# Fitting a minibinder to a loop on an OB-fold protein

A tyrosine sits on a loop of the target, an OB-fold protein from Bacteroidota, between an isoleucine and an alanine. This loop, the neighbouring strands and a short helix form the site for an 81-residue minibinder. All structures and binding effects described here come from computation, and none has been measured.

Target sequence: MDIKEIIPVKELRDAFINDRSKAEKLYKNKRVTMKGVAVYVGPDIYALPSIELSDKKDGTSMTLCVLAVSDYLKLRKFSKGQTLVITGEARDLYKESILVVKECKVEEE

Starting binder: MTYEEALEKLREFLEEYFKDKADEIFDSLLELIDESESASDLFEYMSWLIESDYFPKIDKKKALEFIKNLVKEIIKAKKER

Backbone model:
């Protein structure tokens, strides 16, 4: 079986809010595959290509998925409201509410 | 113009809009410039930033014209150094 474990973004982000120490042992600096609804597609604060995911359309952002700078053209394939599966390296909470995930790749589905 | 002079023009452009954050944004764009071999690819990225309203209070038409010329100078100077 070659199916990756896919984690809902709410579960992933909430793990860091509810028990940071445990979440760091499970996920921090490890590649995770997450699923959510895109609520933002565009540059992050440092001009890097990014996608923010939520558990529902028009929901609050739960993960900030930062892509490699070279992948910016791929963002044109994605739009707000779309359900996406993204693999990236989990880092830390931003503003205690949004999990930053780096080196992200959007999985084909 | 030299590669350093072209990059300084990019830094000055960023400083007009971002002040203290300009250096971090510049570092991100320098990574793109280092990976880019095409002025058109670099222009597309900068156009994407401008059209995404990343720059506050920017005159998009003037910025796009300025950036179109600047990315050509950057890539030309990069190849000639």

That tyrosine is the target's Y46. Binder helix 2 meets it with E24 and S28, while helix 3 lays Y45, W48 and L49 across the surface around target P43 and A47. Each variant is made from, and compared with, the reference, meaning the best design so far. Substitutions are always in the binder.

## 1. L49K

L49K is predicted to weaken binding greatly. The helix 3 leucine rests against target P43 and A47, and with lysine the binder cannot be placed reliably. A charge is probably costly on this nonpolar patch, and the starting design remains the reference.

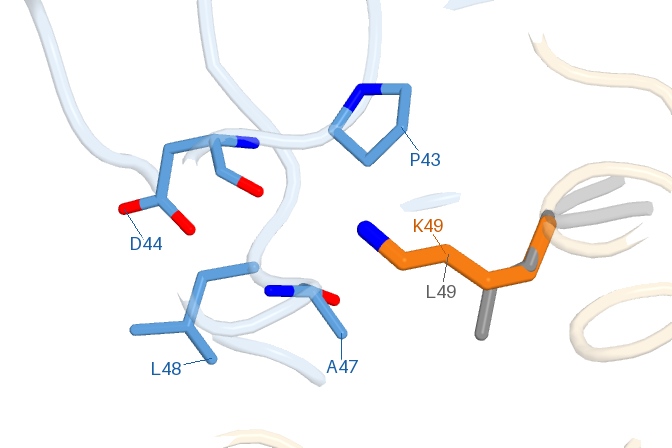
L49K overlaid on the earlier pose near target P43 and A47, with the old side chain gray, the new one orange and target residues blue. Dashes in these pictures mark polar contacts in a single prediction; the text counts only contacts that most of the models share.

## 2. E24M+S28Y

With E24M+S28Y, predicted affinity is far lower. In the reference, E24 hydrogen-bonds to target Y46 and S28 to its backbone, but the variant has no dependable docking. Tyrosine may be too large for the serine's space, though the two effects cannot be separated.

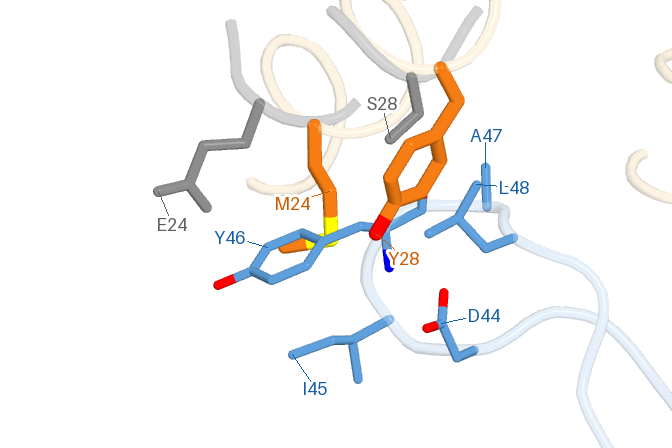
E24M+S28Y overlaid on the earlier pose beside target Y46, A47 and L48.

## 3. S28R

Predicted affinity decreases sharply with S28R alone. Arginine reaches target A47, L48 and V69 but gives up the hydrogen bond to the Y46 backbone. Binder Y54 also loses its bonds to the backbone of target I45 and A47, suggesting that bulk here disturbs the fit along the loop.

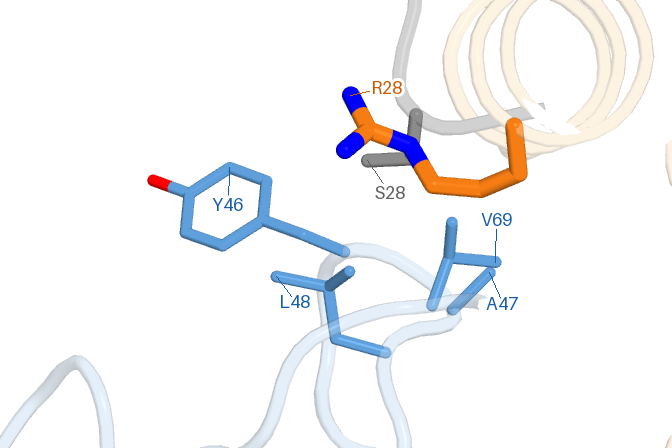
S28R among target Y46, A47, L48 and V69.

## 4. L32S+L49Q

L32S+L49Q brings a large decrease in predicted affinity. Binder L32 normally covers target V69, and L49 covers P43 and A47. With both made polar, no trustworthy complex emerges, plausibly because two hydrophobic contacts go at once.

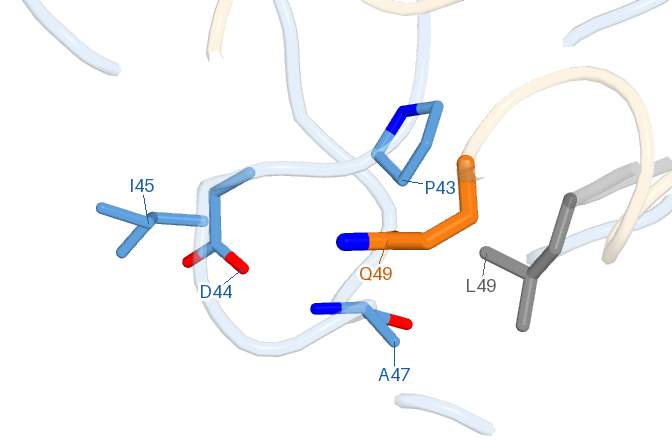
L49Q near target P43, D44, I45 and A47.

## 5. Y54I

Y54I is predicted to weaken binding severely. This tyrosine, on the binder loop after helix 3, touches target P43 and hydrogen-bonds to the backbone of I45 and A47. Isoleucine has neither ring nor hydroxyl, which may explain why the variant's placement is uncertain.

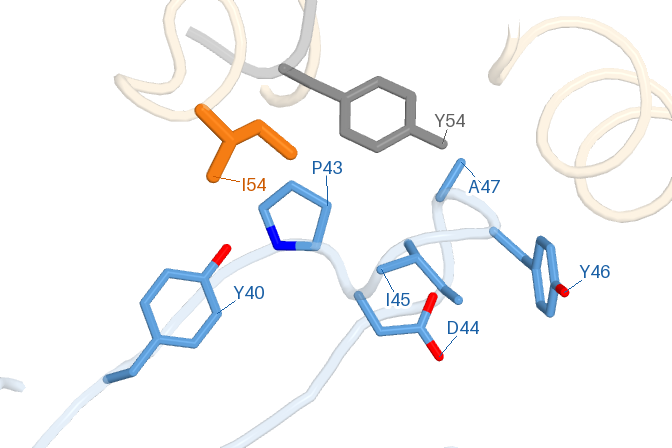
Y54I overlaid on the earlier pose near target P43, I45 and A47.

## 6. E44Q+Y54N

Predicted affinity is much lower for E44Q+Y54N, again without a reliable arrangement. Binder E44 only grazes target Y72, L73 and R76. Given the previous variant, losing Y54 is the likelier cause, with asparagine perhaps too short to replace it.

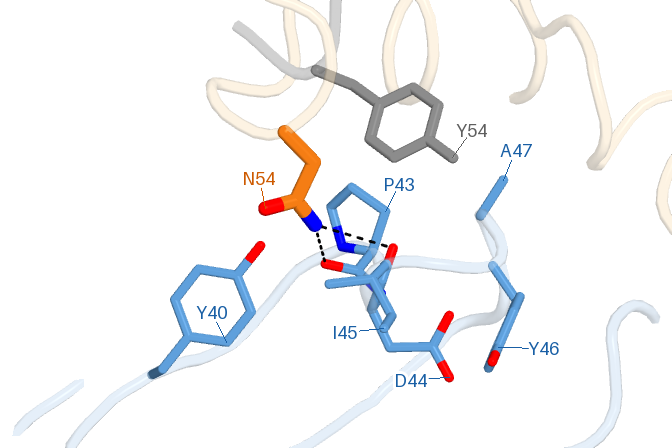
Y54N near target Y40, P43, I45 and A47.

## 7. E24K

E24K increases predicted affinity and becomes the reference. Lysine still lies against target Y46, though the hydrogen bond is gone. Binder K21, S28 and E35 gain contacts with target I45, A47 and S70, respectively, while W48 leaves target P49, and S52 and Y54 leave P43. The benefit may come from this shift toward helix 2.

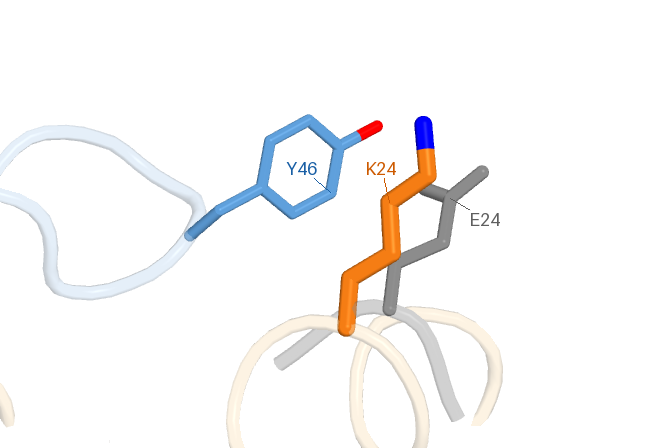
E24K beside target Y46.

## 8. K21A+F55M

For K21A+F55M, predicted affinity decreases steeply. Binder K21 and F55 both touch target I45 in the reference, and K21 also meets Y46. The variant finds no convincing position, perhaps because it strips away too much cover from this loop.

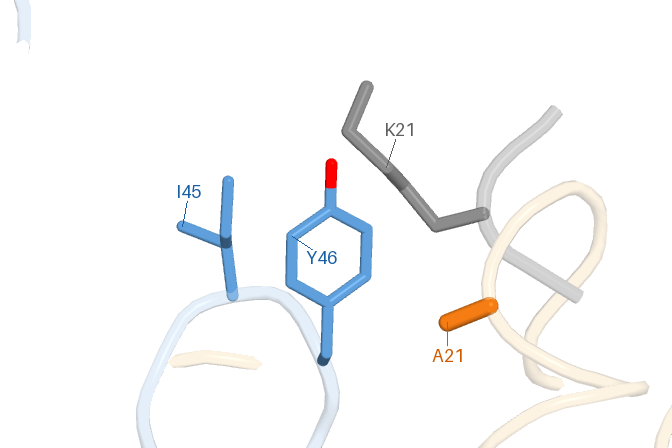
K21A beside target I45 and Y46.

## 9. W48Y+L49M

W48Y+L49M is predicted to weaken binding substantially. Tyrosine keeps the tryptophan's contacts with target G42, P43 and L75 and hydrogen-bonds to the V41 backbone, while methionine still meets P43 and A47. Binder E35 loses target S70 and Y54 loses Y40, but these changes hardly explain so large a drop.

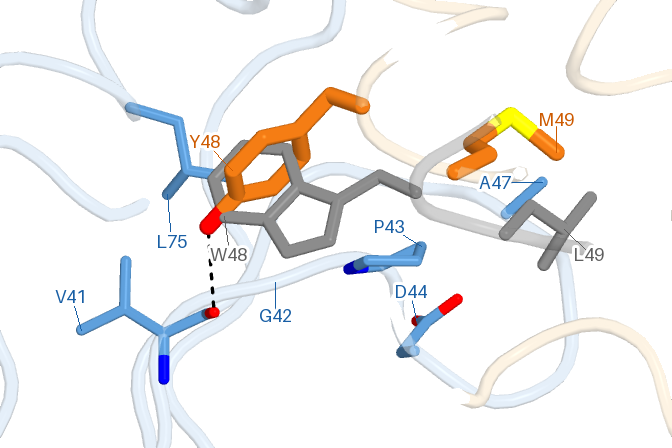
W48Y+L49M against target V41, G42, P43, A47 and L75.

## 10. L32I+F55Y

Predicted affinity is higher with L32I+F55Y, and both substitutions carry forward. Isoleucine preserves the contacts with target V69 and Y72. Binder Y55 keeps a ring against target I45 and adds a hydrogen bond to its backbone, a plausible source of the gain, although neither change is tested alone.

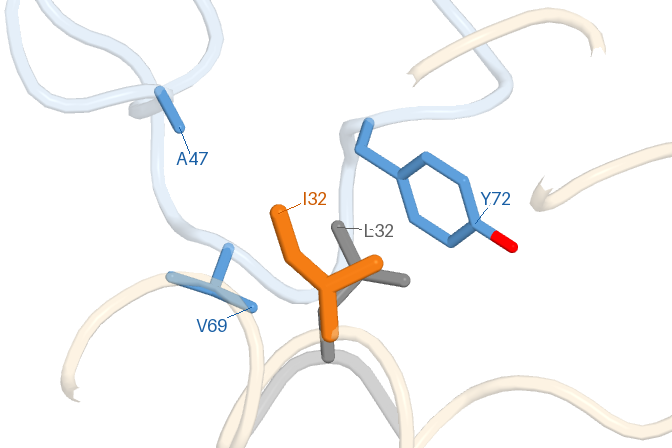
L32I near target A47, V69 and Y72.

## 11. K21V+D41E

K21V+D41E lowers predicted affinity. Valine retains target Y46 but no longer reaches I45. On helix 3, glutamate stays against target L73 yet loses the aspartate's salt bridge to R76, despite having the same charge. Either loss could matter.

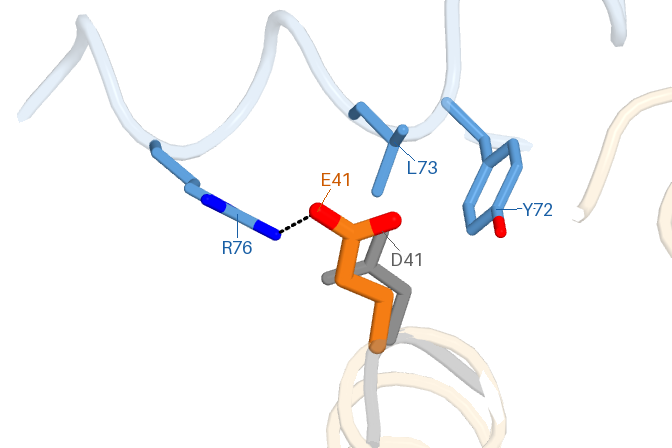
D41E near target Y72, L73 and R76.

## 12. E35V+D53K

E35V+D53K is predicted to strengthen binding, making it the new reference. Position 35 trades target S70 for Y72, whose ring suits a nonpolar valine. On the binder loop, D53 had no steady partner, whereas lysine lies along target Y40 and forms a salt bridge with E52. Both substitutions may contribute.

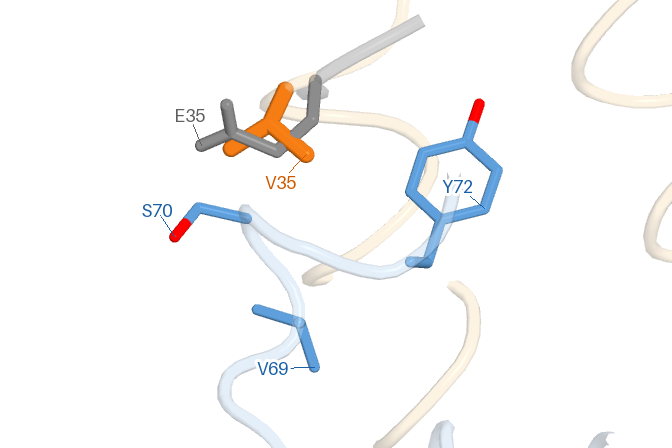
E35V near target V69, S70 and Y72.

## 13. K24E

The reversal K24E leaves predicted affinity about the same, so K24 stays. Either side chain leans on target Y46. The lysine's earlier advantage apparently depends on the surrounding design, which argues against a simple need for positive charge.

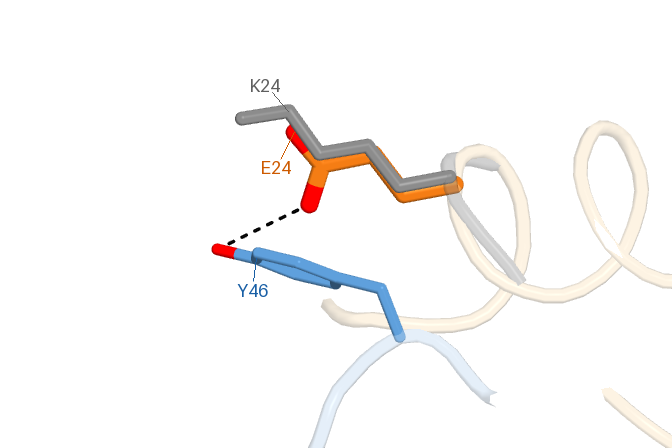
K24E beside target Y46.

## 14. S28G+E31K

Predicted affinity is essentially unchanged by S28G+E31K, and the reference stands. Glycine loses the hydrogen bond to the target's Y46 backbone, while lysine touches V69 as glutamate did. Set against arginine and tyrosine at 28, this suggests that small size matters more than the bond.

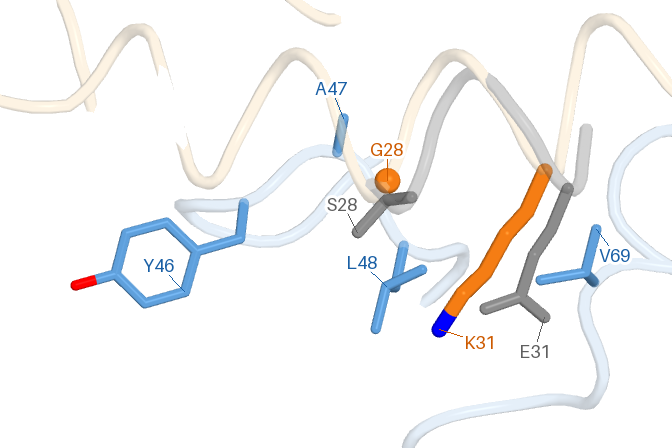
S28G+E31K near target Y46, L48 and V69.

## 15. K24R+Y45F

K24R+Y45F makes no appreciable difference to predicted affinity and is not kept. Arginine maintains contact with target Y46. Phenylalanine loses the hydrogen bonds to the backbone of target A47 and L48 but still sits among P43, A47 and Y72 and adds P49, so the ring seems to do most of the work.

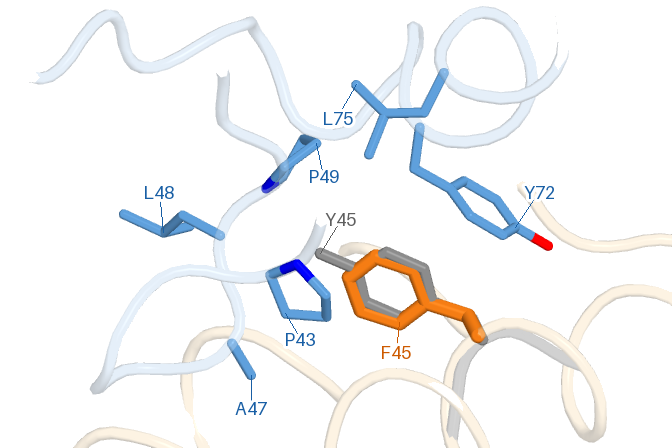
Y45F among target P43, A47, L48, P49 and Y72.

## 16. L49A+Y54H

Predicted affinity decreases with L49A+Y54H. Alanine reaches target P43 but not A47, which also loses binder I25, S28 and L29. In this reference, Y54 touches target Y40 and hydrogen-bonds to E52. Histidine gives up both and bonds to the P43 backbone, so the two smaller residues probably leave the site underfilled.

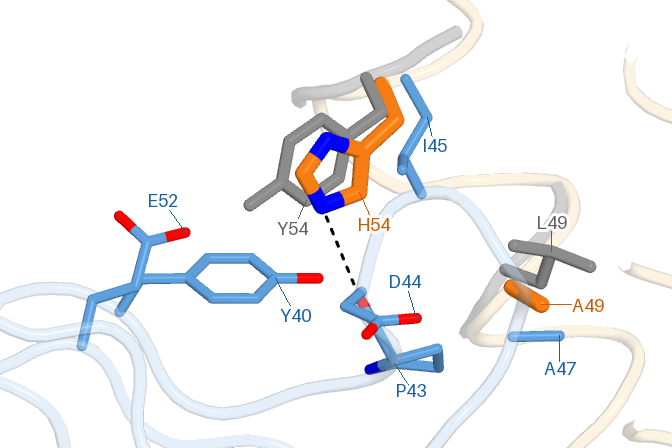
L49A+Y54H near target Y40, P43, A47 and E52.

## 17. D41E+L49K

D41E+L49K gives far lower predicted affinity. The salt bridge to target R76 disappears again. Lysine keeps P43 and A47 and even hydrogen-bonds to the backbone of target D44 and I45, but those bonds probably cannot repay the cost of burying a charge, in keeping with the first variant.

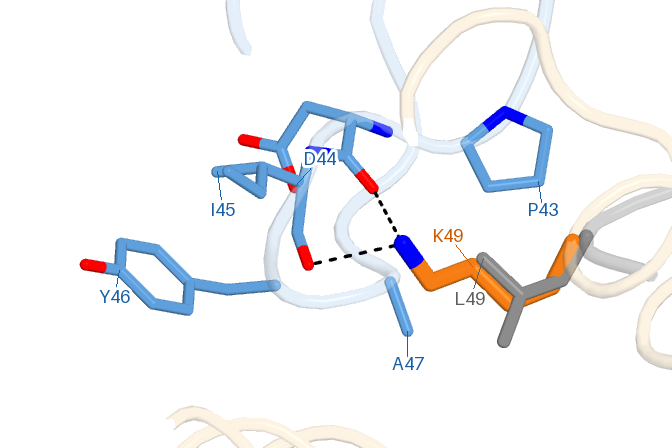
L49K near target P43, D44, I45 and A47.

## 18. V35H+Y45M

V35H+Y45M is predicted to weaken binding greatly. Histidine loses the valine's hold on target Y72. Methionine stays with Y72 but abandons P43, A47 and L48, and helix 2 loses contacts with target A47 and L48 too. This fits a need for a ring at 45, though V35H may share the blame.

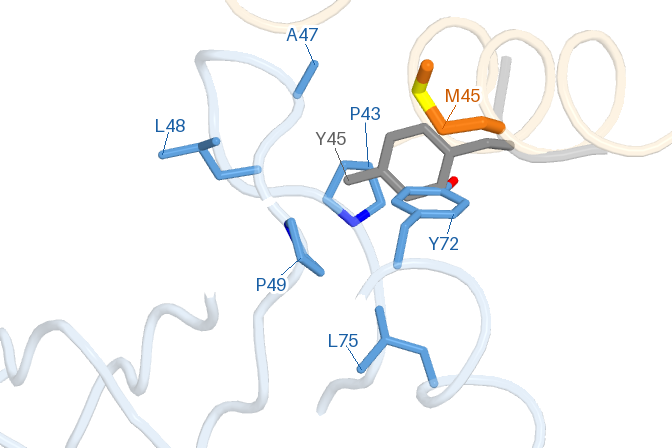
Y45M near target P43, A47, L48 and Y72.

## The final design

The best design is variant 12, carrying E24K+L32I+E35V+D53K+F55Y. Its predicted affinity is far higher than the starting binder's, and its interface is modelled with confidence.

Final binder: MTYEEALEKLREFLEEYFKDKADKIFDSLLEIIDVSESASDLFEYMSWLIESKYYPKIDKKKALEFIKNLVKEIIKAKKER

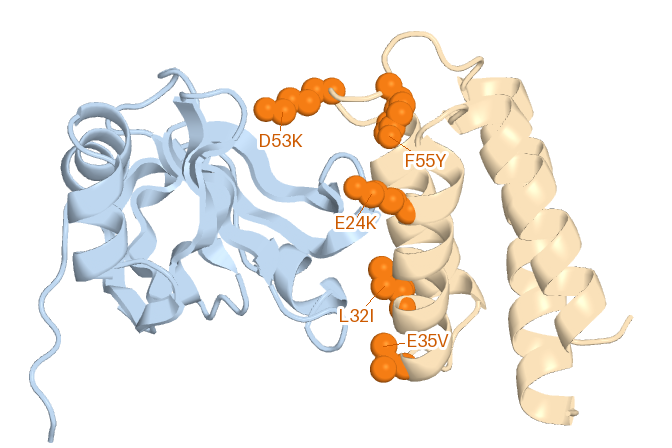
The final complex, with the target pale blue, the binder pale orange and side chains that differ from the start as orange spheres.

## What this target wants

The predictions favor a nonpolar core over target P43 and A47, with leucine at binder position 49, an aromatic ring at 45 and tryptophan retained at 48. Around target I45 and Y46, they favor tyrosines at 54 and 55, a long side chain such as lysine at 21 and a small one at 28. Position 24 accepts lysine, glutamate or arginine in the final setting.

At the edges, the favored design sets nonpolar I32 and V35 against target Y72, and pairs binder D41 with target R76 and binder K53 with target E52. Many of these preferences rest on paired substitutions, so they are tentative. The clearest things to avoid, each predicted to be costly on its own, are lysine at 49, a bulky residue such as arginine at 28 and loss of the tyrosine at 54.